# Nanobody variants against a bacterial response regulator receiver protein

The target is a bacterial response regulator receiver protein: MARIMIIDDSLVARMSLKACIPKDAGHELTEGNDGSVAIELYQSFKPDVTFMDLTMPGVDGIVALEAIRRLDPSARVIILTADIQRRTIERVTELGACAVVKKPPAKEAVLAELDKVLADGTKP

The starting nanobody, numbered sequentially along its chain, is: EVQLVESGGGLVQPGRSLTLSCAASGFAVIDYLMGWYRQAPGKQRELVAAIFGRGTNYADSVKGRFTISRDNAKNSIYLQMNSLRPEDTALYYCAALDIRDGKRYWGQGTQVTVSS

Backbone model:
């Protein structure tokens, strides 16, 4: 059971990602539609993992990632992006993303990253 | 006490440039997510540009024309607005988000009017 935060400006994208997450595993979900909402929710929800889109019309995922990692150096942020260019991956990894998943996300990729978070029960 | 004071607004012709400034006190601008928002009459307030750490992002409608910057020594942020259009007419607000508690602070706003 994990506390999962999902940040994407698209309702359809958030619904698709939620469909990949096991409904009967007792996970707690929260959603947000831009990076500033992600920052606001981070402290109150205290997520074990955050799935976050890079491109949003408000505060984007790059800015939000840096803020969240500054706030909590152990934060587990998985970036969702249609842009899998090497430069993009290098930039988000340097900022502290723990993984990058291509949009639209395959259920197997989502579950693999969620399983890594659950298996690592202690943050550094 | 957190305070944000905007300046630099005014009346300009289409195609011209303006620079907005926001002087901050009560916190260091490097430690907050800083941004510029705007609100045109009858519309919702929208993000124009944001800056935190090394990252910046812009609304699609201003990308390539506007640039946000931060001067830590003057504890200020700026918005360089080039190639202004009538659609950019709005009240522009400086905003700060304290990432530690999610509290948001706003300036009083500075009016930008783009017209012939």
């Amino acid at each position: 059971m994990a506390r999962i935060m999902i940040i994407d400006d698209s309702l359809v994208a958030r619904m698709s990602l939620k469909a990949c997450i096991p409904k009967d595993a007792g996970h707690e979900l929260t959603e947000g539609n831009d990076g500033s909402v992600a920052i606001e929710l981070y402290q109150s929800f205290k997520p074990d993992v955050t799935f976050m889109d890079l491109t949003m019309p408000g505060v984007d995922g790059i800015v939000a990632l840096e803020a969240i990692r500054r706030l909590d150096p152990s934060a587990r942020v998985i970036i969702l992006t249609a842009d899998i260019q090497r430069r993009t991956i290098e930039r988000v990894t340097e900022l502290g993303a723990c993984a990058v998943v291509k949009k639209p996300p395959a259920k197997e990729a989502v579950l693999a990253e969620l399983d890594k978070v659950l298996a690592d029960g202690t943050k550094p | 006490e957190v305070q944000l004071v905007e300046s630099g607004g005014g009346l300009v012709q289409p195609g011209r440039s303006l620079t907005l400034s926001c002087a901050a006190s009560g916190f260091a601008v490097i430690d907050y997510l800083m941004g510029w928002y705007r609100q045109a009459p009858g519309k919702q307030r929208e993000l124009v540009a944001a800056i935190f750490g090394r990252g910046t992002n812009y609304a699609d409608s201003v990308k390539g024309r506007f640039t946000i910057s931060r001067d830590n020594a003057k504890n200020s942020i700026y918005l360089q607005m080039n190639s202004l259009r009538p659609e950019d007419t709005a009240l522009y607000y400086c905003a700060a988000l304290d990432i530690r508690d999610g509290k948001r602070y706003w300036g009083q706003g500075t009016q930008v009017t783009v017209s012939s």

All structures and binding effects here are a prediction model's plausible guesses, not measurements.

1. What does L97M+R100K+G102T do to the starting nanobody? Predicted affinity rises sharply, and this design becomes the reference, the best so far and the base for further mutations. In the binder's CDR3 loop, Met97 keeps leucine's contact with target Ile39 but leaves Ser36, while Thr102 rests against target Glu40, which glycine only grazes. The backbone hydrogen bond to target Gln43 shifts from binder position 100 to Ile99, which trades target Ile39 for Leu71. Threonine's added surface may help, but no mutation can take sole credit.

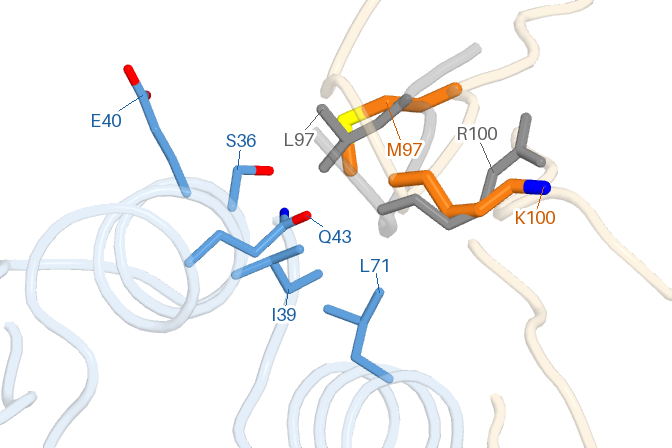
L97M and R100K, with old side chains in gray, new ones in orange, and target Ser36, Ile39, Glu40, Gln43 and Leu71 in blue. Each close-up shows one of several predicted models, with close polar atoms joined by dashes; only those that persist from model to model count as bonds in the text.

2. How does N57L, in CDR2, fare? It is expected to be a much weaker binder. In the reference, Asn57 hydrogen-bonds to the backbone of target Gly58 and Asp60 and lies against Asp60 and Val63. Leucine is similar in size but has no polar group to make those bonds, a likely reason that this design cannot be placed reliably on the target.

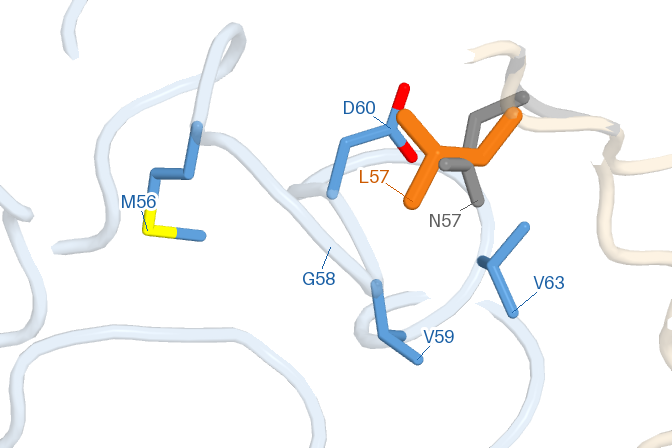
N57L laid onto the reference pose, near target Gly58, Val59, Asp60 and Val63.

3. What happens with F52W+K100T+R104Y? Predicted affinity falls steeply, and no convincing complex emerges. Binder Phe52, in CDR2, sits against the target helix at Glu66, Ala67 and Arg70, where tryptophan may be too large. In CDR3, Lys100 makes little contact, but Arg104 hydrogen-bonds to target Ser36, so its replacement could also contribute.

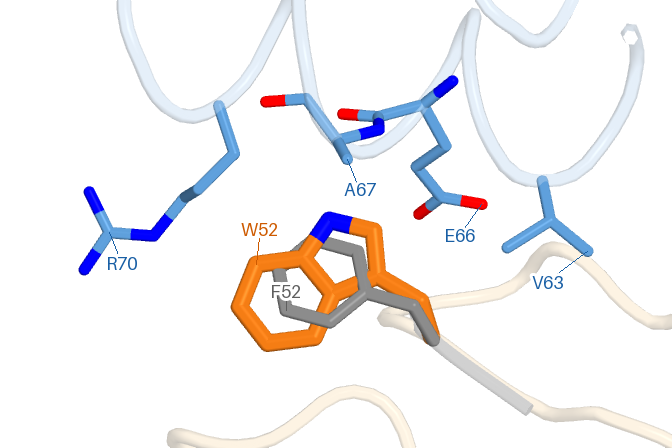
F52W beside target Val63, Glu66, Ala67 and Arg70.

4. What about D31E+F52Y+D101L? This design is expected to bind far more weakly, and its position on the target is uncertain. Binder Asp31 in CDR1 and Asp101 in CDR3 only brush target Arg70 and Gln43, respectively. That puts suspicion on the closely packed position 52, where tyrosine's hydroxyl may lack room or a partner, though the mutation is not tested alone.

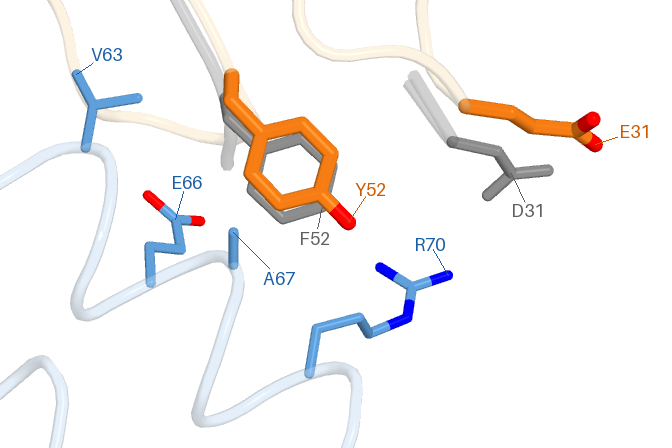
F52Y and D31E with target Val63, Glu66, Ala67 and Arg70.

5. What does G55A do in CDR2? Predicted affinity rises, and the reference now carries Ala55. Glycine hardly reaches the target, whereas alanine settles against target Ile62, Val63 and Glu66. Next door, the backbone of binder Arg54 gains a hydrogen bond to Glu66. The single added methyl group probably helps by filling a small, partly hydrophobic gap.

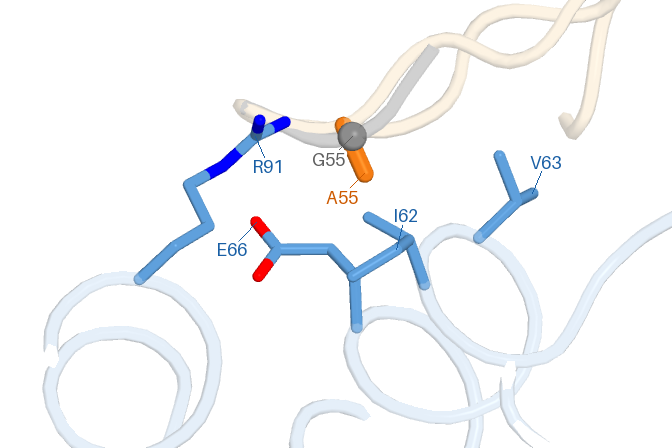
G55A among target Ile62, Val63, Glu66 and Arg91.

6. How does G53P+I99F+K100W compare? A much weaker binder is expected, with no dependable bound structure. In the reference, Ile99 nestles against target Ala67, Arg70 and Leu71, and the backbones of Ile99 and Lys100 both hydrogen-bond to target Gln43. Two aromatic side chains could disturb that part of CDR3, while proline in place of the flexible Gly53 could strain CDR2.

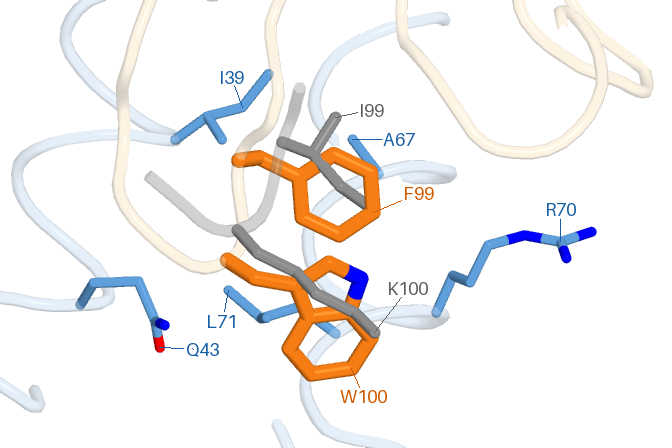
I99F and K100W facing target Ile39, Gln43, Ala67, Arg70 and Leu71.

7. What comes of I99Y+T102I+R104Q, all in CDR3? There is a large fall in predicted affinity. Each mutation alters a contact: Ile99 with the target helix around Ala67, Thr102 with target Ile39 and Glu40, and Arg104 with target Ser36. A ring may fit poorly at position 99, and glutamine is shorter than arginine and uncharged, but the modelled complex is too uncertain to separate these effects.

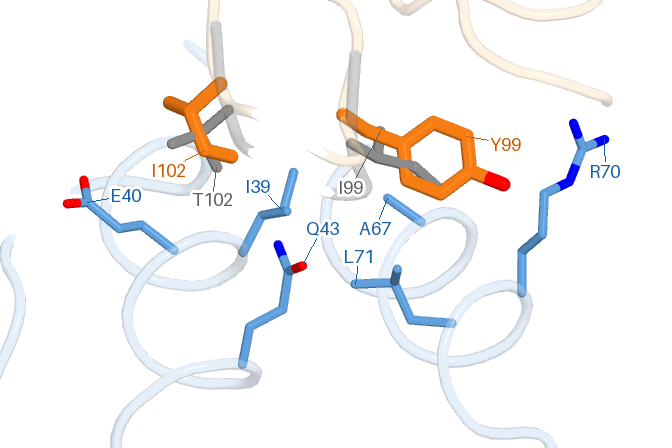
I99Y and T102I with target Ile39, Glu40, Gln43, Ala67, Arg70 and Leu71.

8. Where does I30D+K100R+K103P lead? Predicted affinity drops far below the reference, and no clear binding mode remains. The contacts do not explain this. Binder Ile30 in CDR1 only skims target Arg70, Lys103 has no steady partner, and Lys100 bonds to target Gln43 through its backbone, as arginine can too. Proline might distort CDR3, or the new charge might unsettle CDR1.

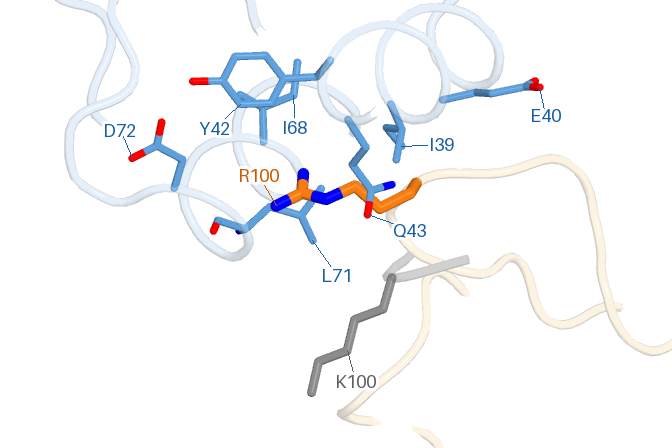
K100R laid onto the reference pose, near target Ile39, Glu40, Gln43 and Leu71.

9. What is the effect of N57H? The nanobody is expected to be a far weaker binder, and it finds no reliable placement. Histidine can form hydrogen bonds, but its ring is bulkier than asparagine's amide and presents its polar atoms differently. Together with N57L, this suggests that the target backbone at Gly58 and Asp60 calls for a particular geometry as well as polarity.

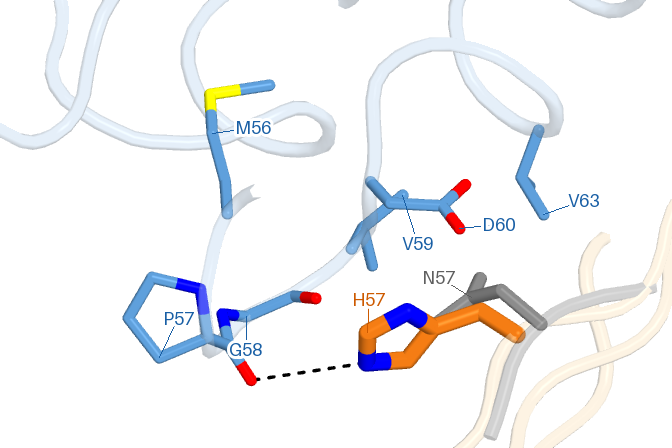
N57H beside target Gly58, Val59, Asp60 and Val63.

10. How does D31E+L33F+D101N turn out? Predicted affinity falls a long way, leaving the bound arrangement in doubt. The mutations at binder positions 31 and 101 are conservative and sit at the edge of the interface. Leu33, in CDR1, lies directly against target Val59 and Val63, so crowding by the larger phenylalanine is a plausible but unproven cause.

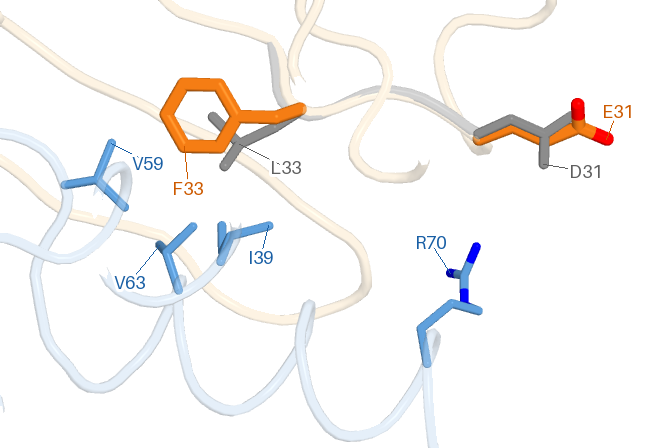
L33F and D31E laid onto the reference pose, with target Ile39, Val59, Val63 and Arg70.

11. What follows from F52W+D101I+R104K? The expected result is much weaker binding, without a trustworthy pose. As in design 3, tryptophan replaces the phenyl ring lying on target Glu66, Ala67 and Arg70, and the arginine that bonds to target Ser36 is gone. Lysine preserves its charge but not its reach or shape. Since both designs change both positions, neither shows which matters more.

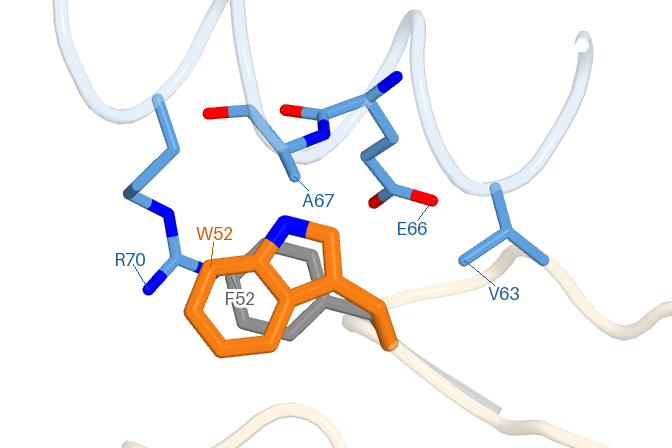
F52W against target Val63, Glu66, Ala67 and Arg70.

12. What does R54G do to CDR2? It lowers predicted affinity greatly. In the reference, Arg54 forms a salt bridge with target Glu66 and leans on target Leu95. Glycine loses both contacts, although its backbone hydrogen-bonds to target Glu66 and Arg91, and binder Ala55 gains a backbone bond to Glu66. These bonds apparently cannot make up for the missing side chain, or perhaps for a floppier loop.

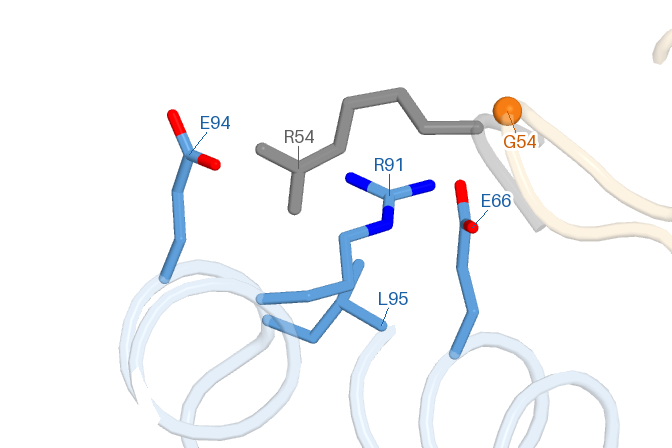
R54G near target Glu66, Arg91, Glu94 and Leu95.

13. How does G53P+N57S+K100Y perform? It is expected to be a much weaker binder. There are new contacts, with Pro53 meeting target Glu66 and Tyr100 meeting target Leu71, but position 100 loses its backbone bond to target Gln43. The short Ser57 still touches target Asp60 but gives up Val63 and both hydrogen bonds to the target's backbone. That loss fits the other results at position 57, though all three mutations may contribute.

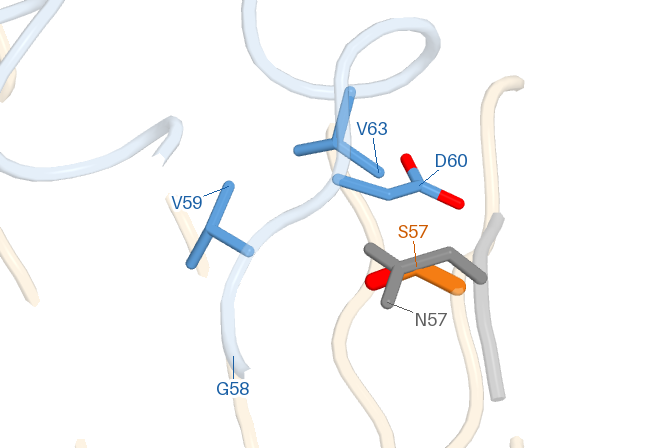
N57S with target Gly58, Val59, Asp60 and Val63.

14. What happens with A55S+K100R+D101T? A stronger binder is expected, and it becomes the reference. Ser55 keeps alanine's contacts with target Ile62, Val63 and Glu66, and adds side-chain hydrogen bonds to Glu66 and Arg91 plus a backbone bond to Glu66. Arg100 retains the backbone bond to target Gln43 and also reaches Leu71, while Thr101 has no lasting contact. Serine's hydroxyl is an appealing explanation, but its share is not isolated.

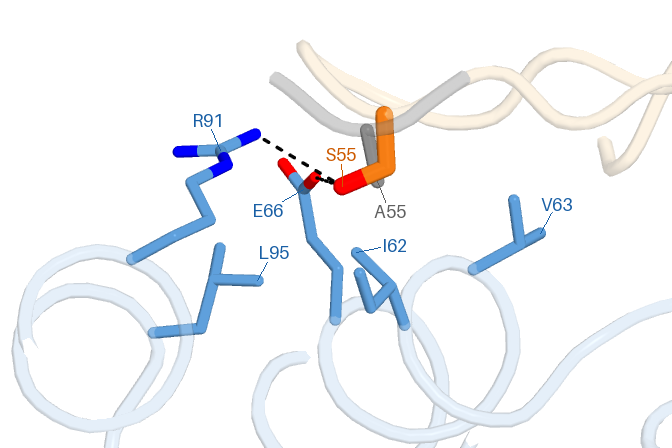
A55S among target Ile62, Val63, Glu66, Arg91 and Leu95.

15. What about A50W+F52L+R100L? Predicted affinity falls heavily. In CDR2, Trp50 presses on target Val59, which alanine scarcely touches, while framework Leu47 loses that contact and Ser55 loses its bond to target Arg91. Leu52 has the same partners as phenylalanine. Leu100 stays on target Leu71, and the backbone bond to Gln43 passes to binder Ile99. Tryptophan may displace its neighbors, or Leu52 may cover the helix less well than a flat ring.

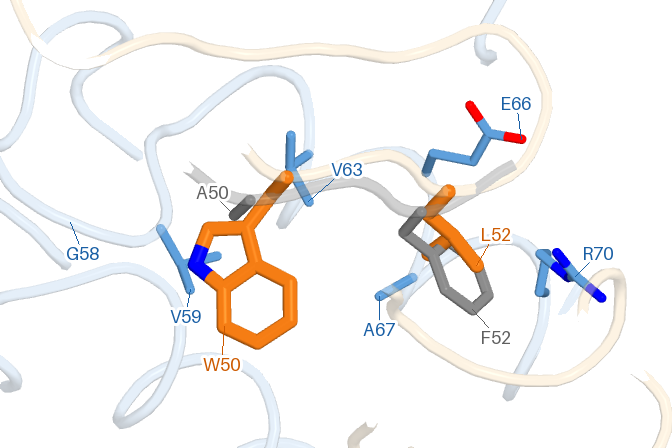
F52L and A50W with target Gly58, Val59, Val63, Glu66, Ala67 and Arg70.

16. How does R54Y compare? Predicted affinity is essentially unchanged, so the reference keeps Arg54. Both residues hydrogen-bond through their backbone to target Glu66 and Arg91. In this reference, Arg54 also sits near the like-charged Arg91, and removing that pairing brings no evident gain. Alongside R54G, made on an earlier reference, this suggests that having a substantial side chain matters more here than having a positive charge.

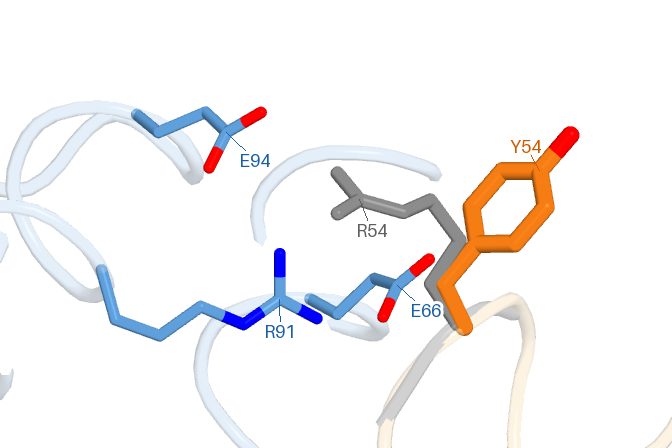
R54Y beside target Glu66, Arg91 and Glu94.

The best design overall is design 14, which has a confidently modelled interface and is expected to be a much stronger binder than the start. With position 100 back at arginine, its net mutations are G55S+L97M+D101T+G102T, and its sequence is: EVQLVESGGGLVQPGRSLTLSCAASGFAVIDYLMGWYRQAPGKQRELVAAIFGRSTNYADSVKGRFTISRDNAKNSIYLQMNSLRPEDTALYYCAAMDIRTTKRYWGQGTQVTVSS

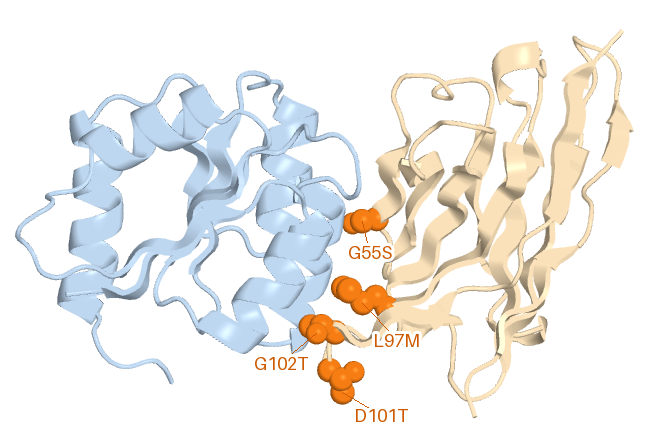
The final complex, with the target in pale blue, the binder in pale orange, and side chains that differ from the start as orange spheres.

So what does this target want from a binder? In CDR2, the predictions favor asparagine at position 57 to bond with the target backbone at Gly58 and Asp60. They favor a small side chain at 55 against target Ile62, Val63 and Glu66: alanine helps on its own, and serine adds hydrogen bonds. Position 54 accepts arginine or tyrosine, and the best designs keep Phe52 against target Glu66, Ala67 and Arg70. Nearby, binder Leu33 and Leu47 cover target Val59.

In CDR3, the favored combination puts nonaromatic, hydrophobic Met97 and Ile99 on target Ile39, with Ile99 extending to Ala67, Arg70 and Leu71. Polar residues surround them. Arg100 offers its backbone to target Gln43, Thr102 rests on target Glu40 and Gln43, and Arg104 makes a hydrogen bond to target Ser36 and a salt bridge to Glu40.

The predictions argue most directly against leucine or histidine at binder position 57 and glycine at 54, each tested alone. Larger rings at 33, 50, 52 or 99, prolines at 53 or 103, and replacements for Arg104 also look risky, though they appear only in combinations. Overall, the predictions favor modest additions that preserve the interface's shape and the hydrogen bonds of Asn57.